Shaping a two-helix minibinder for a MarR family regulator

How does a small protein hold on to a surface that is charged in some places and greasy in others? This site, on a DNA-binding MarR family transcriptional regulator from Actinomycetes, mixes arginines, glutamates, nonpolar side chains and exposed loop backbone. A binder has to compensate every polar group it takes out of water.

The target sequence is MTDAADLELARVLEQLVRVVRRLATEGELSLPAAAALSRLVHGGPSRLTDLAASEGVSQPGMTQLVTTLERAGLVTRAPSPDDGRVVLVSATADGEALIGRRRTERADALRRLLDQLSPDDRGAVRRATPALDRLTSLGQSATTPRTTTPRTTTGDPQ

The 64-residue minibinder starts as SERRREVWRRKREFEISYYETVVDLHEDGLLSDAKAAALRDRLIEKHAAFYDAVEAEFAEEDAQ

A model of the two together, with the target as the first chain:
């Protein structure tokens, strides 16, 4: 019974994620390029090696991707203010604007779907948002470089 | 054009499905870290060629 409810939730979330991914976006960036740019916009300047690790691609693959984004004017490379020998990749204003437009388009498309729900169901989804946000944060901590805090669960590095 | 937009929509659909499959296989322990990274690199490598082919195909249409 509890297991059946958890299986249903997992199925629904998997399908919902697929829907949301397909709502979003105009443009001709590859999926890895869009992901890397989004990471830079939200997470700030990064070393190329850290981007590669975060996105699960090779350093040569990330180098190619960053070069493409740089030629499109969406990112730039600059020396770190903390150590001039370190080169950081940063989103440009154009890169930030592109990601911002995609976020707005996704939110608008999602709103149109929510408007098709009954008022009760729309309210239930909105009330669930803080819990889903916390669930997302827990999942992201499992895949993100952790602080010095020791691991407390098998699959949740910190 | 509408046709061009549909080509890119289908390309994105394929990329999402491919990426999700690689993630699933990796999380299930069926791919090493290195192999999963190599398979994700294939999306980067093939995108440029795909972009060039699409632009060439629709260049004549755009010139009409």
């Amino acid at each position: 019974m509890t297991d059946a409810a958890d299986l249903e939730l997992a199925r629904v979330l998997e399908q919902l994620v697929r829907v949301v991914r397909r709502l979003a976006t105009e443009g001709e960036l590859s999926l890895p390029a869009a992901a890397a740019l989004s990471r830079l916009v939200h997470g700030g300047p990064s070393r190329l090696t850290d981007l590669a690790a975060s996105e699960g691609v090779s350093q040569p693959g990330m180098t190619q991707l960053v070069t493409t984004l740089e030629r499109a004017g969406l990112v730039t490379r600059a020396p770190s203010p903390d150590d001039g020998r370190v080169v950081l990749v940063s989103a440009t204003a154009d890169g930030e604007a592109l990601i911002g437009r995609r976020r707005t388009e996704r939110a608008d498309a999602l709103r149109r779907l929510l408007d098709q729900l009954s008022p009760d169901d729309r309210g239930a989804v909105r009330r669930a948002t803080p819990a889903l946000d916390r669930l997302t944060s827990l999942g992201q901590s499992a895949t993100t470089p952790r602080t010095t805090t020791p691991r407390t669960t098998t699959g949740d590095p910190q | 054009s509408e046709r061009r937009r549909e080509v890119w929509r289908r390309k994105r659909e394929f990329e999402i499905s491919y990426y999700e499959t690689v993630v699933d296989l990796h999380e299930d322990g069926l791919l090493s870290d290195a192999k999963a990274a190599a398979l994700r690199d294939r999306l980067i490598e093939k995108h440029a060629a795909f972009y060039d082919a699409v632009e060439a195909e629709f260049a004549e249409e755009d010139a009409q």

All structures and binding outcomes here are computed predictions, and none comes from an experiment. Each mutant is compared with the parent sequence, meaning the best design so far. The starting design has no reliably predicted pose.

What does p.Asp41Gln do in the binder's second helix? The modelled interaction gets weaker, and the change is dropped. Neither version settles into a dependable pose, so contacts cannot say why.

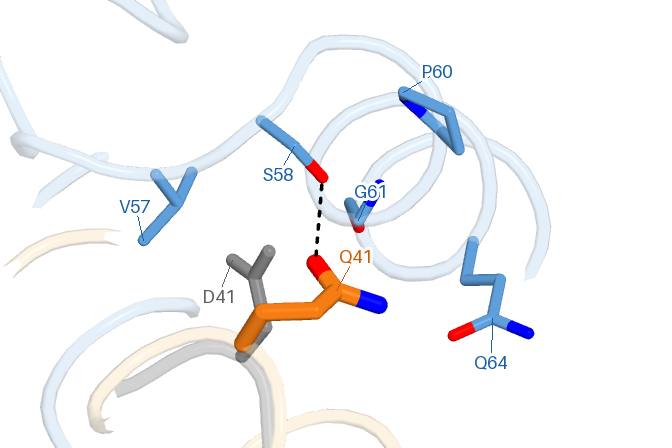
Close-up of p.Asp41Gln near target Val57, Ser58 and Gln64, with the old side chain gray, the new one orange and target residues blue. These views use one predicted model apiece and draw its polar contacts as dashes; a bond that most other predictions lack is treated as absent in the text.

What about p.Arg42Gln, one position along? Predicted binding strengthens, and this becomes the parent sequence. Gln42 has no lasting contact with the target, so any benefit of removing the positive charge is probably indirect.

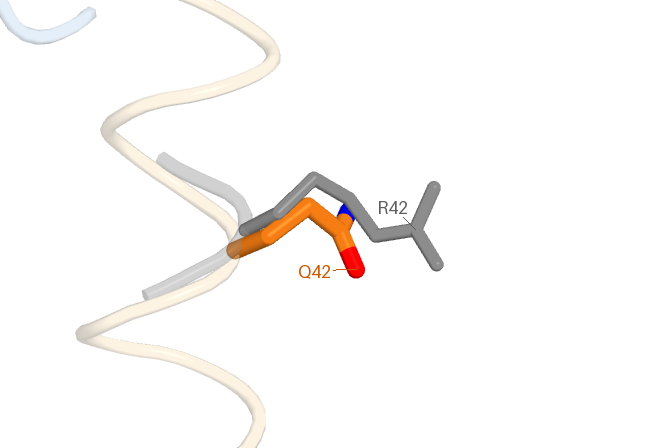
Close-up of p.Arg42Gln, with no target residue near enough to draw.

How does the charge reversal p.Glu55Lys fare? The modelled interaction is essentially unchanged, so the parent stays. Binder Glu55 sits near the like-charged target Glu28, whereas lysine makes no steady contact. Binder Arg4 gains a salt bridge to Glu28 and Trp8 a hydrogen bond to it, without a net benefit.

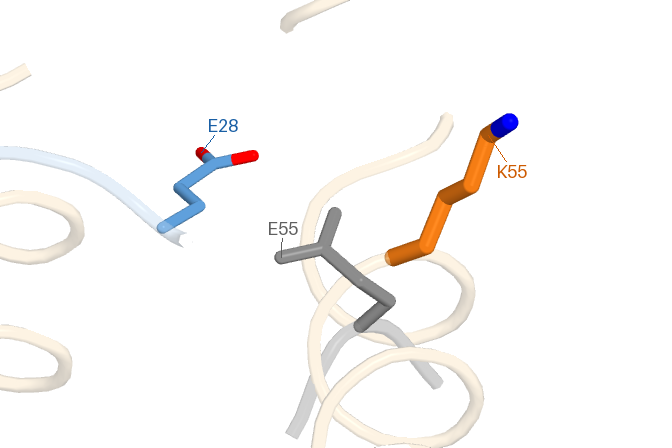
Close-up of p.Glu55Lys with target Glu28.

Does p.Lys11Tyr matter in the first helix? It strengthens the modelled interaction and is kept. Neither side chain holds a contact with the target, but binder Arg4 and Trp8 now engage target Glu28, and binder Arg40 rests against target Val57. The first two also appeared in the previous mutant, so they hardly explain the gain alone.

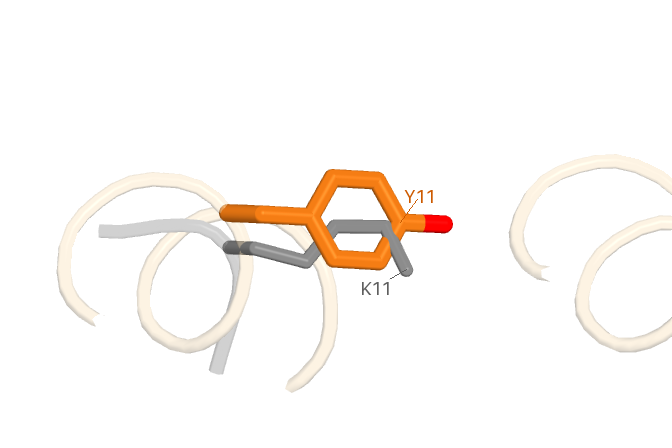
Close-up of p.Lys11Tyr, with no target residue within drawing range.

What happens with p.Glu15Trp and p.Glu20Gln together? Predicted binding becomes far weaker, and no reliable pose remains. In the parent, binder Glu15 lies against target Ser30 and Leu31 and hydrogen-bonds to the Leu31 backbone, while binder Glu20 forms salt bridges with target Arg21 and Arg22. Both carboxylates go at once, so either loss could be responsible.

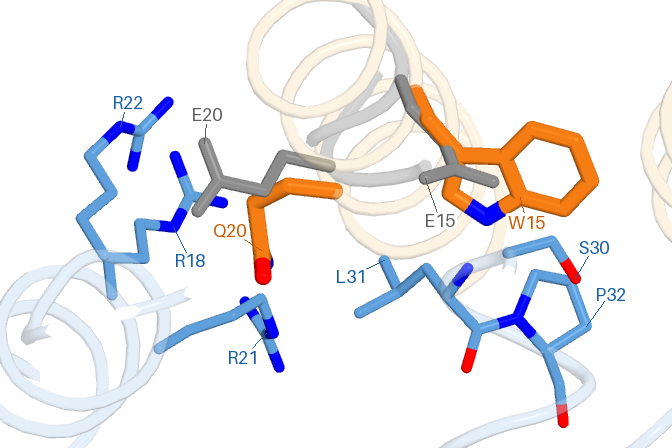
Close-up of p.Glu15Trp and p.Glu20Gln laid onto the parent's pose, with target Arg21, Arg22, Ser30 and Leu31.

And p.Glu15Ala with p.Ala37Asp? The modelled interaction again weakens sharply, leaving the pose uncertain. Alanine at 15 cannot make the side-chain hydrogen bond to target Leu31, and aspartate puts a charge where binder Ala37 touches the nonpolar target Val57. Either could be costly.

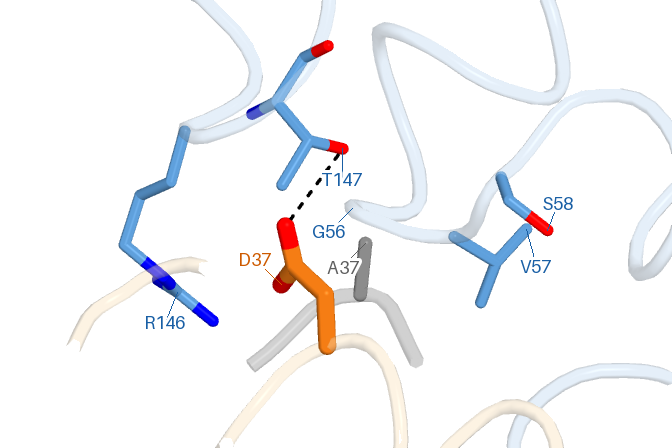
Close-up of p.Ala37Asp with target Gly56, Val57 and Ser58.

Where do p.Glu20Gly and p.Glu55Leu lead? To much weaker predicted binding, with no dependable pose. Glycine gives up the binder's salt bridges to target Arg21 and Arg22 and tends to destabilize helices. That is a plausible cause, though the leucine at 55 is never tested separately.

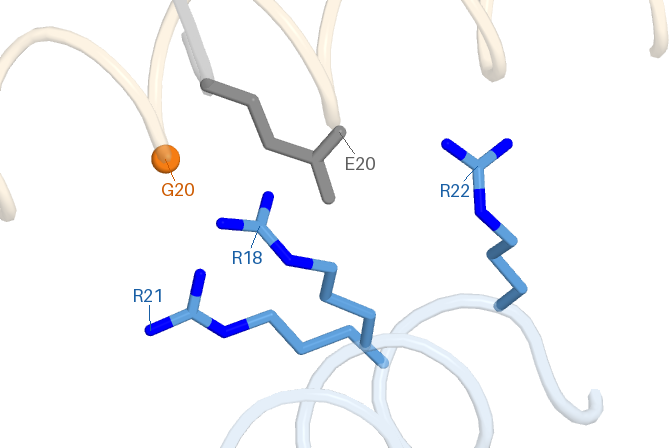
Close-up of p.Glu20Gly with target Arg18, Arg21 and Arg22.

What comes of p.Arg12Glu plus p.Ile44Lys? The modelled interaction is far weaker, and the pose is no longer trustworthy. In the parent, binder Arg12 hydrogen-bonds to the backbone of target Gly27 and Leu29, which glutamate is ill equipped to do. Binder Ile44 nestles among target Pro32, Val57, Gly61, Gln64 and Leu65, a largely nonpolar patch likely to disfavor lysine. The two effects cannot be separated.

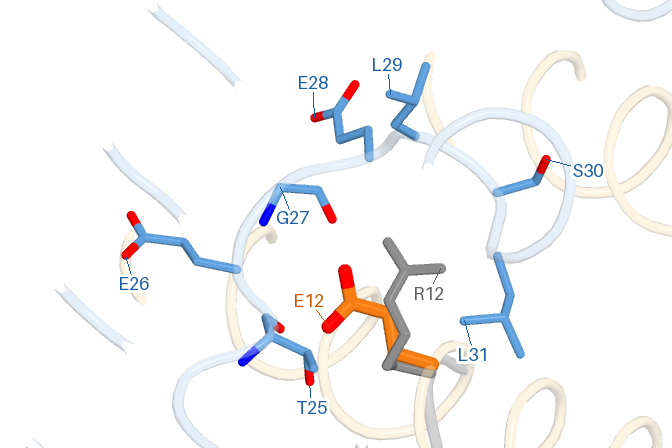
Close-up of p.Arg12Glu laid onto the parent's pose, with the target stretch from Thr25 to Leu31.

What does the shorter acid of p.Glu20Asp do? Predicted binding holds about level, and the parent is retained. Binder Asp20 keeps the salt bridge to target Arg21 but loses the one to Arg22 and the packing against Arg18. Keeping a negative charge here may matter more than its reach.

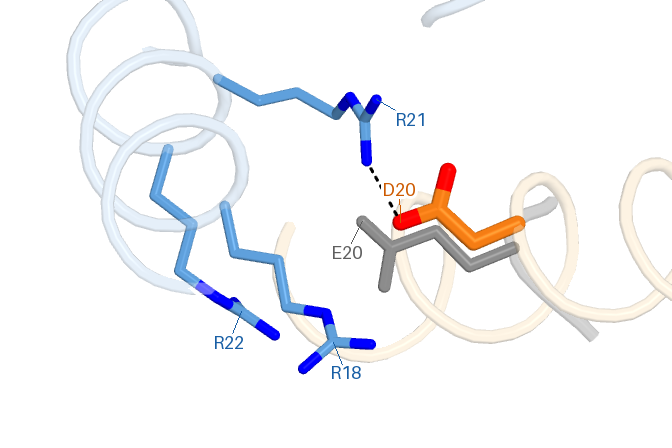
Close-up of p.Glu20Asp with target Arg18, Arg21 and Arg22.

And the same shortening in p.Glu15Asp? The modelled interaction grows stronger, giving a new parent sequence. Binder Asp15 preserves the contacts with target Ser30 and Leu31, backbone hydrogen bond included. Binder Ile16, Ala48 and Tyr51 gain packing on target Leu31, Gln64 and Thr68 respectively, while Arg40, Asp41 and His47 each lose a contact. The shorter side chain may let the helices seat a little differently.

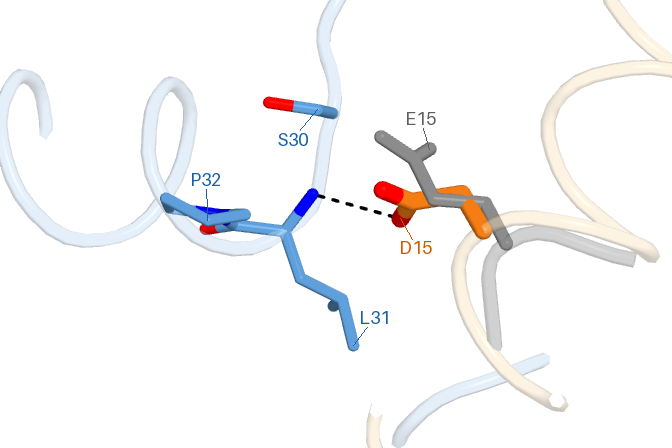
Close-up of p.Glu15Asp with target Ser30, Leu31 and Pro32.

How does p.Ile16Phe compare? Predicted binding is much weaker. The ring keeps isoleucine's contacts with target Arg22 and Leu31 and adds Arg21. Despite gains elsewhere, binder Tyr19, Glu20 and Ala48 lose their packing on target Arg21, Arg18 and Gln64 respectively, suggesting that the extra bulk displaces the binder.

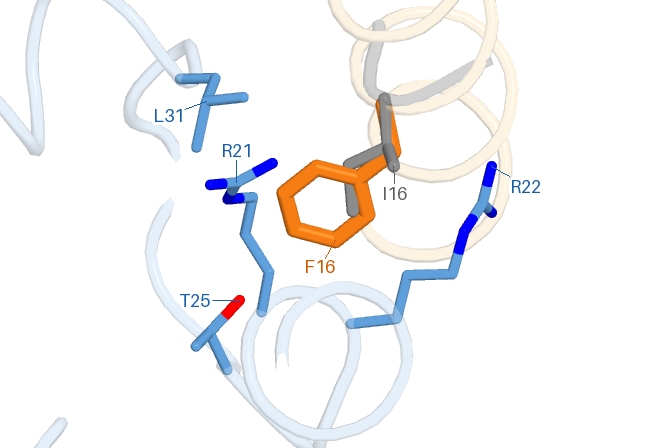
Close-up of p.Ile16Phe with target Arg21, Arg22, Thr25 and Leu31.

What is the effect of p.Arg5His, near the binder's N-terminus? The modelled interaction weakens, so arginine stays. Arg5 has no persistent target contact and histidine only grazes target Glu26, which leaves the drop unexplained.

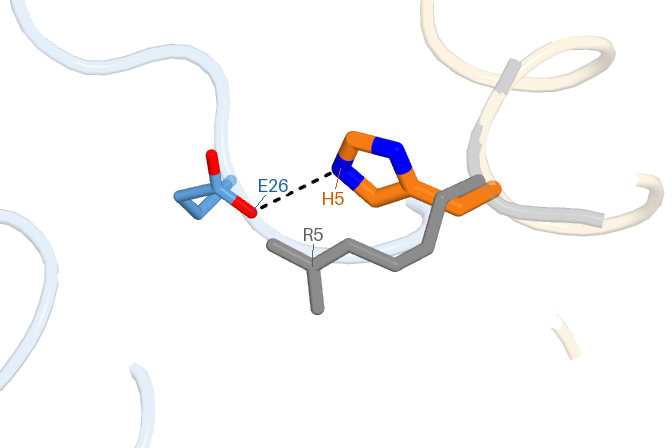
Close-up of p.Arg5His with target Glu26.

What follows from p.Ala48Leu and p.Tyr51Trp? A large fall in predicted binding strength. Binder position 48 trades target Gln64 for Thr68, and Trp51 keeps target Thr68 and Ala72 but loses Glu28. Binder Ile16 also comes away from target Leu31. Two larger side chains a helical turn apart may crowd this surface.

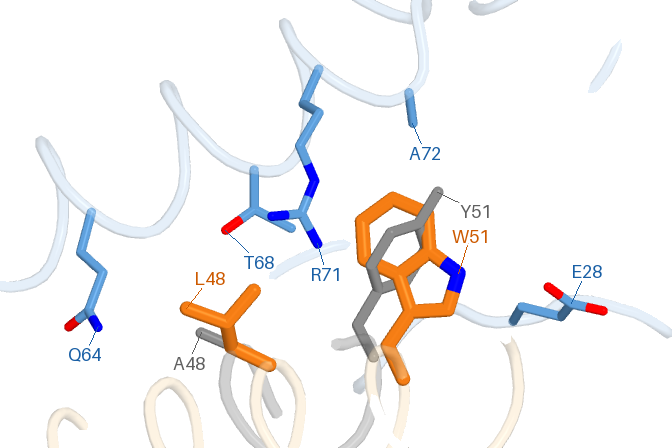
Close-up of p.Ala48Leu and p.Tyr51Trp with target Glu28, Gln64, Thr68 and Ala72.

What does p.Arg12Thr do? It leaves the modelled interaction about where it was, and is not adopted. Threonine still touches target Thr25 but lacks the hydrogen bond that Arg12 now makes to that residue's backbone. In possible compensation, a like-charge approach to target Arg102 disappears, and binder Glu13 pairs with target Arg22.

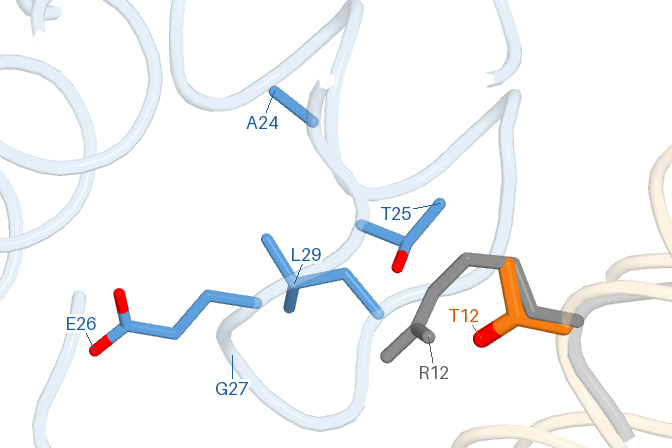
Close-up of p.Arg12Thr with target Thr25, Gly27 and Leu29.

How about p.Glu20Asp combined with p.Tyr51Phe? Predicted binding weakens greatly. This time binder Asp20 retains all of glutamate's contacts, while Phe51 loses target Glu28, as tryptophan did. Since Asp20 was neutral in an earlier parent, suspicion falls on the missing tyrosine hydroxyl, though that change is not isolated.

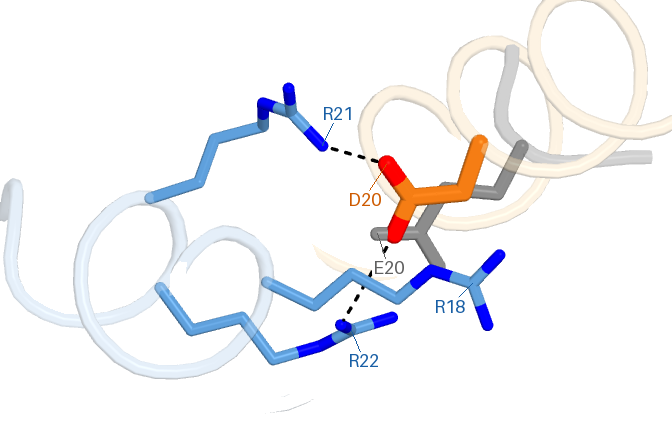
Close-up of p.Glu20Asp with target Arg18, Arg21 and Arg22.

What if p.Lys35Glu accompanies p.Glu55Lys? The modelled interaction becomes stronger, and both are carried forward. Neither new side chain steadily touches the target, but the likely repulsion from target Glu28 is gone. Binder Arg40 settles against target Gly56 and Val57, and His47 regains a hydrogen bond to the target's Ser30 backbone. Lys55 alone was neutral in an earlier parent, so the gain may depend on Glu35 or on the newer background.

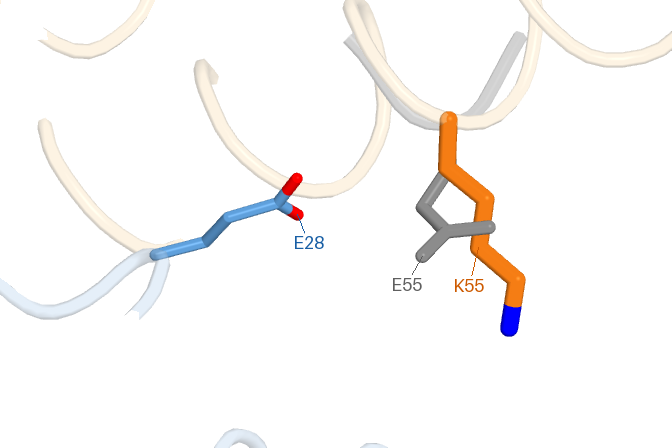
Close-up of p.Glu55Lys with target Glu28.

What do p.Val7Ala, p.Val23Ser, p.Leu43Glu and p.His47Tyr do together? They strengthen predicted binding, and all are kept. Binder Ala7 and Ser23 have no steady target contact, and Glu43 lies against target Pro32 as leucine did. Tyr47 keeps histidine's hydrogen bond to the target's Glu28 backbone, loses the one to Ser30, and extends its packing from Leu29 and Ser30 to Glu28, Ala33, Leu65 and Thr68. Binder Tyr19 gains target Pro32, while Asp15 and Arg40 shed some contacts. The larger ring is an appealing explanation, but the credit belongs to the group.

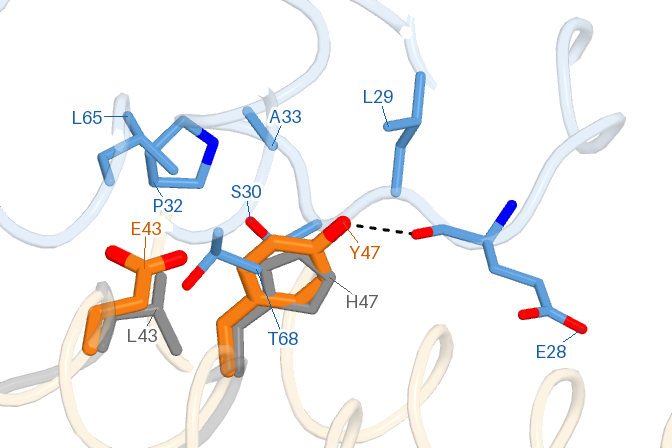
Close-up of p.His47Tyr and p.Leu43Glu with target Glu28, Pro32, Ala33, Leu65 and Thr68.

That mutant is the best overall, with a confident modelled interface and far stronger predicted binding than the start. Its sequence is SERRREAWRRYREFDISYYETVSDLHEDGLLSDAEAAALRDQEIEKYAAFYDAVKAEFAEEDAQ

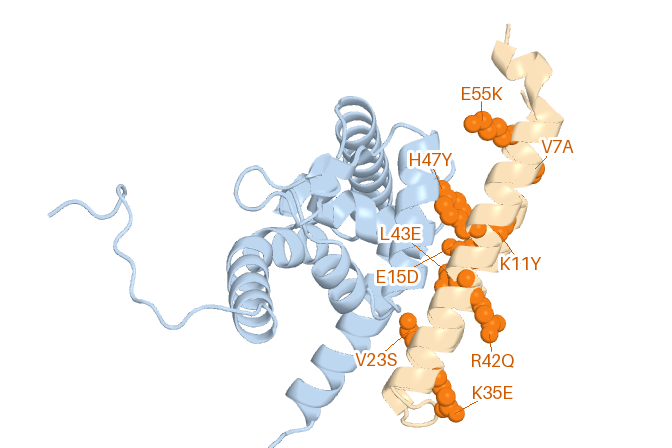
The whole final complex, with the target pale blue, the binder pale orange and side chains that differ from the start as orange spheres.

For this target, the predictions favor a nonpolar center edged with matched charges. On the binder's first helix, that means a short acid at 15 for the target's Leu31 backbone, isoleucine at 16 against target Arg22 and Leu31, and acids at 20 and 24 facing the cluster of Arg18, Arg21 and Arg22. Binder Tyr19 covers target Leu31 and Pro32, and binder Arg4 and Trp8 meet target Glu28. Position 12 accepts arginine or threonine.

On the second helix, the favored design puts Ile44 against target Val57 and Leu65, a small Ala48 by target Gln64, and tyrosines at 47 and 51 around target Thr68. Binder Asp41 hydrogen-bonds to target Ser58, and binder Asp52 pairs with target Arg71.

The predictions argue against phenylalanine at 16, glutamine at 41 and histidine at 5. Less certainly, because these changes come in pairs, they discourage removing the acids at 15 or 20, adding charge at 37 or 44, enlarging 48 and replacing Tyr51.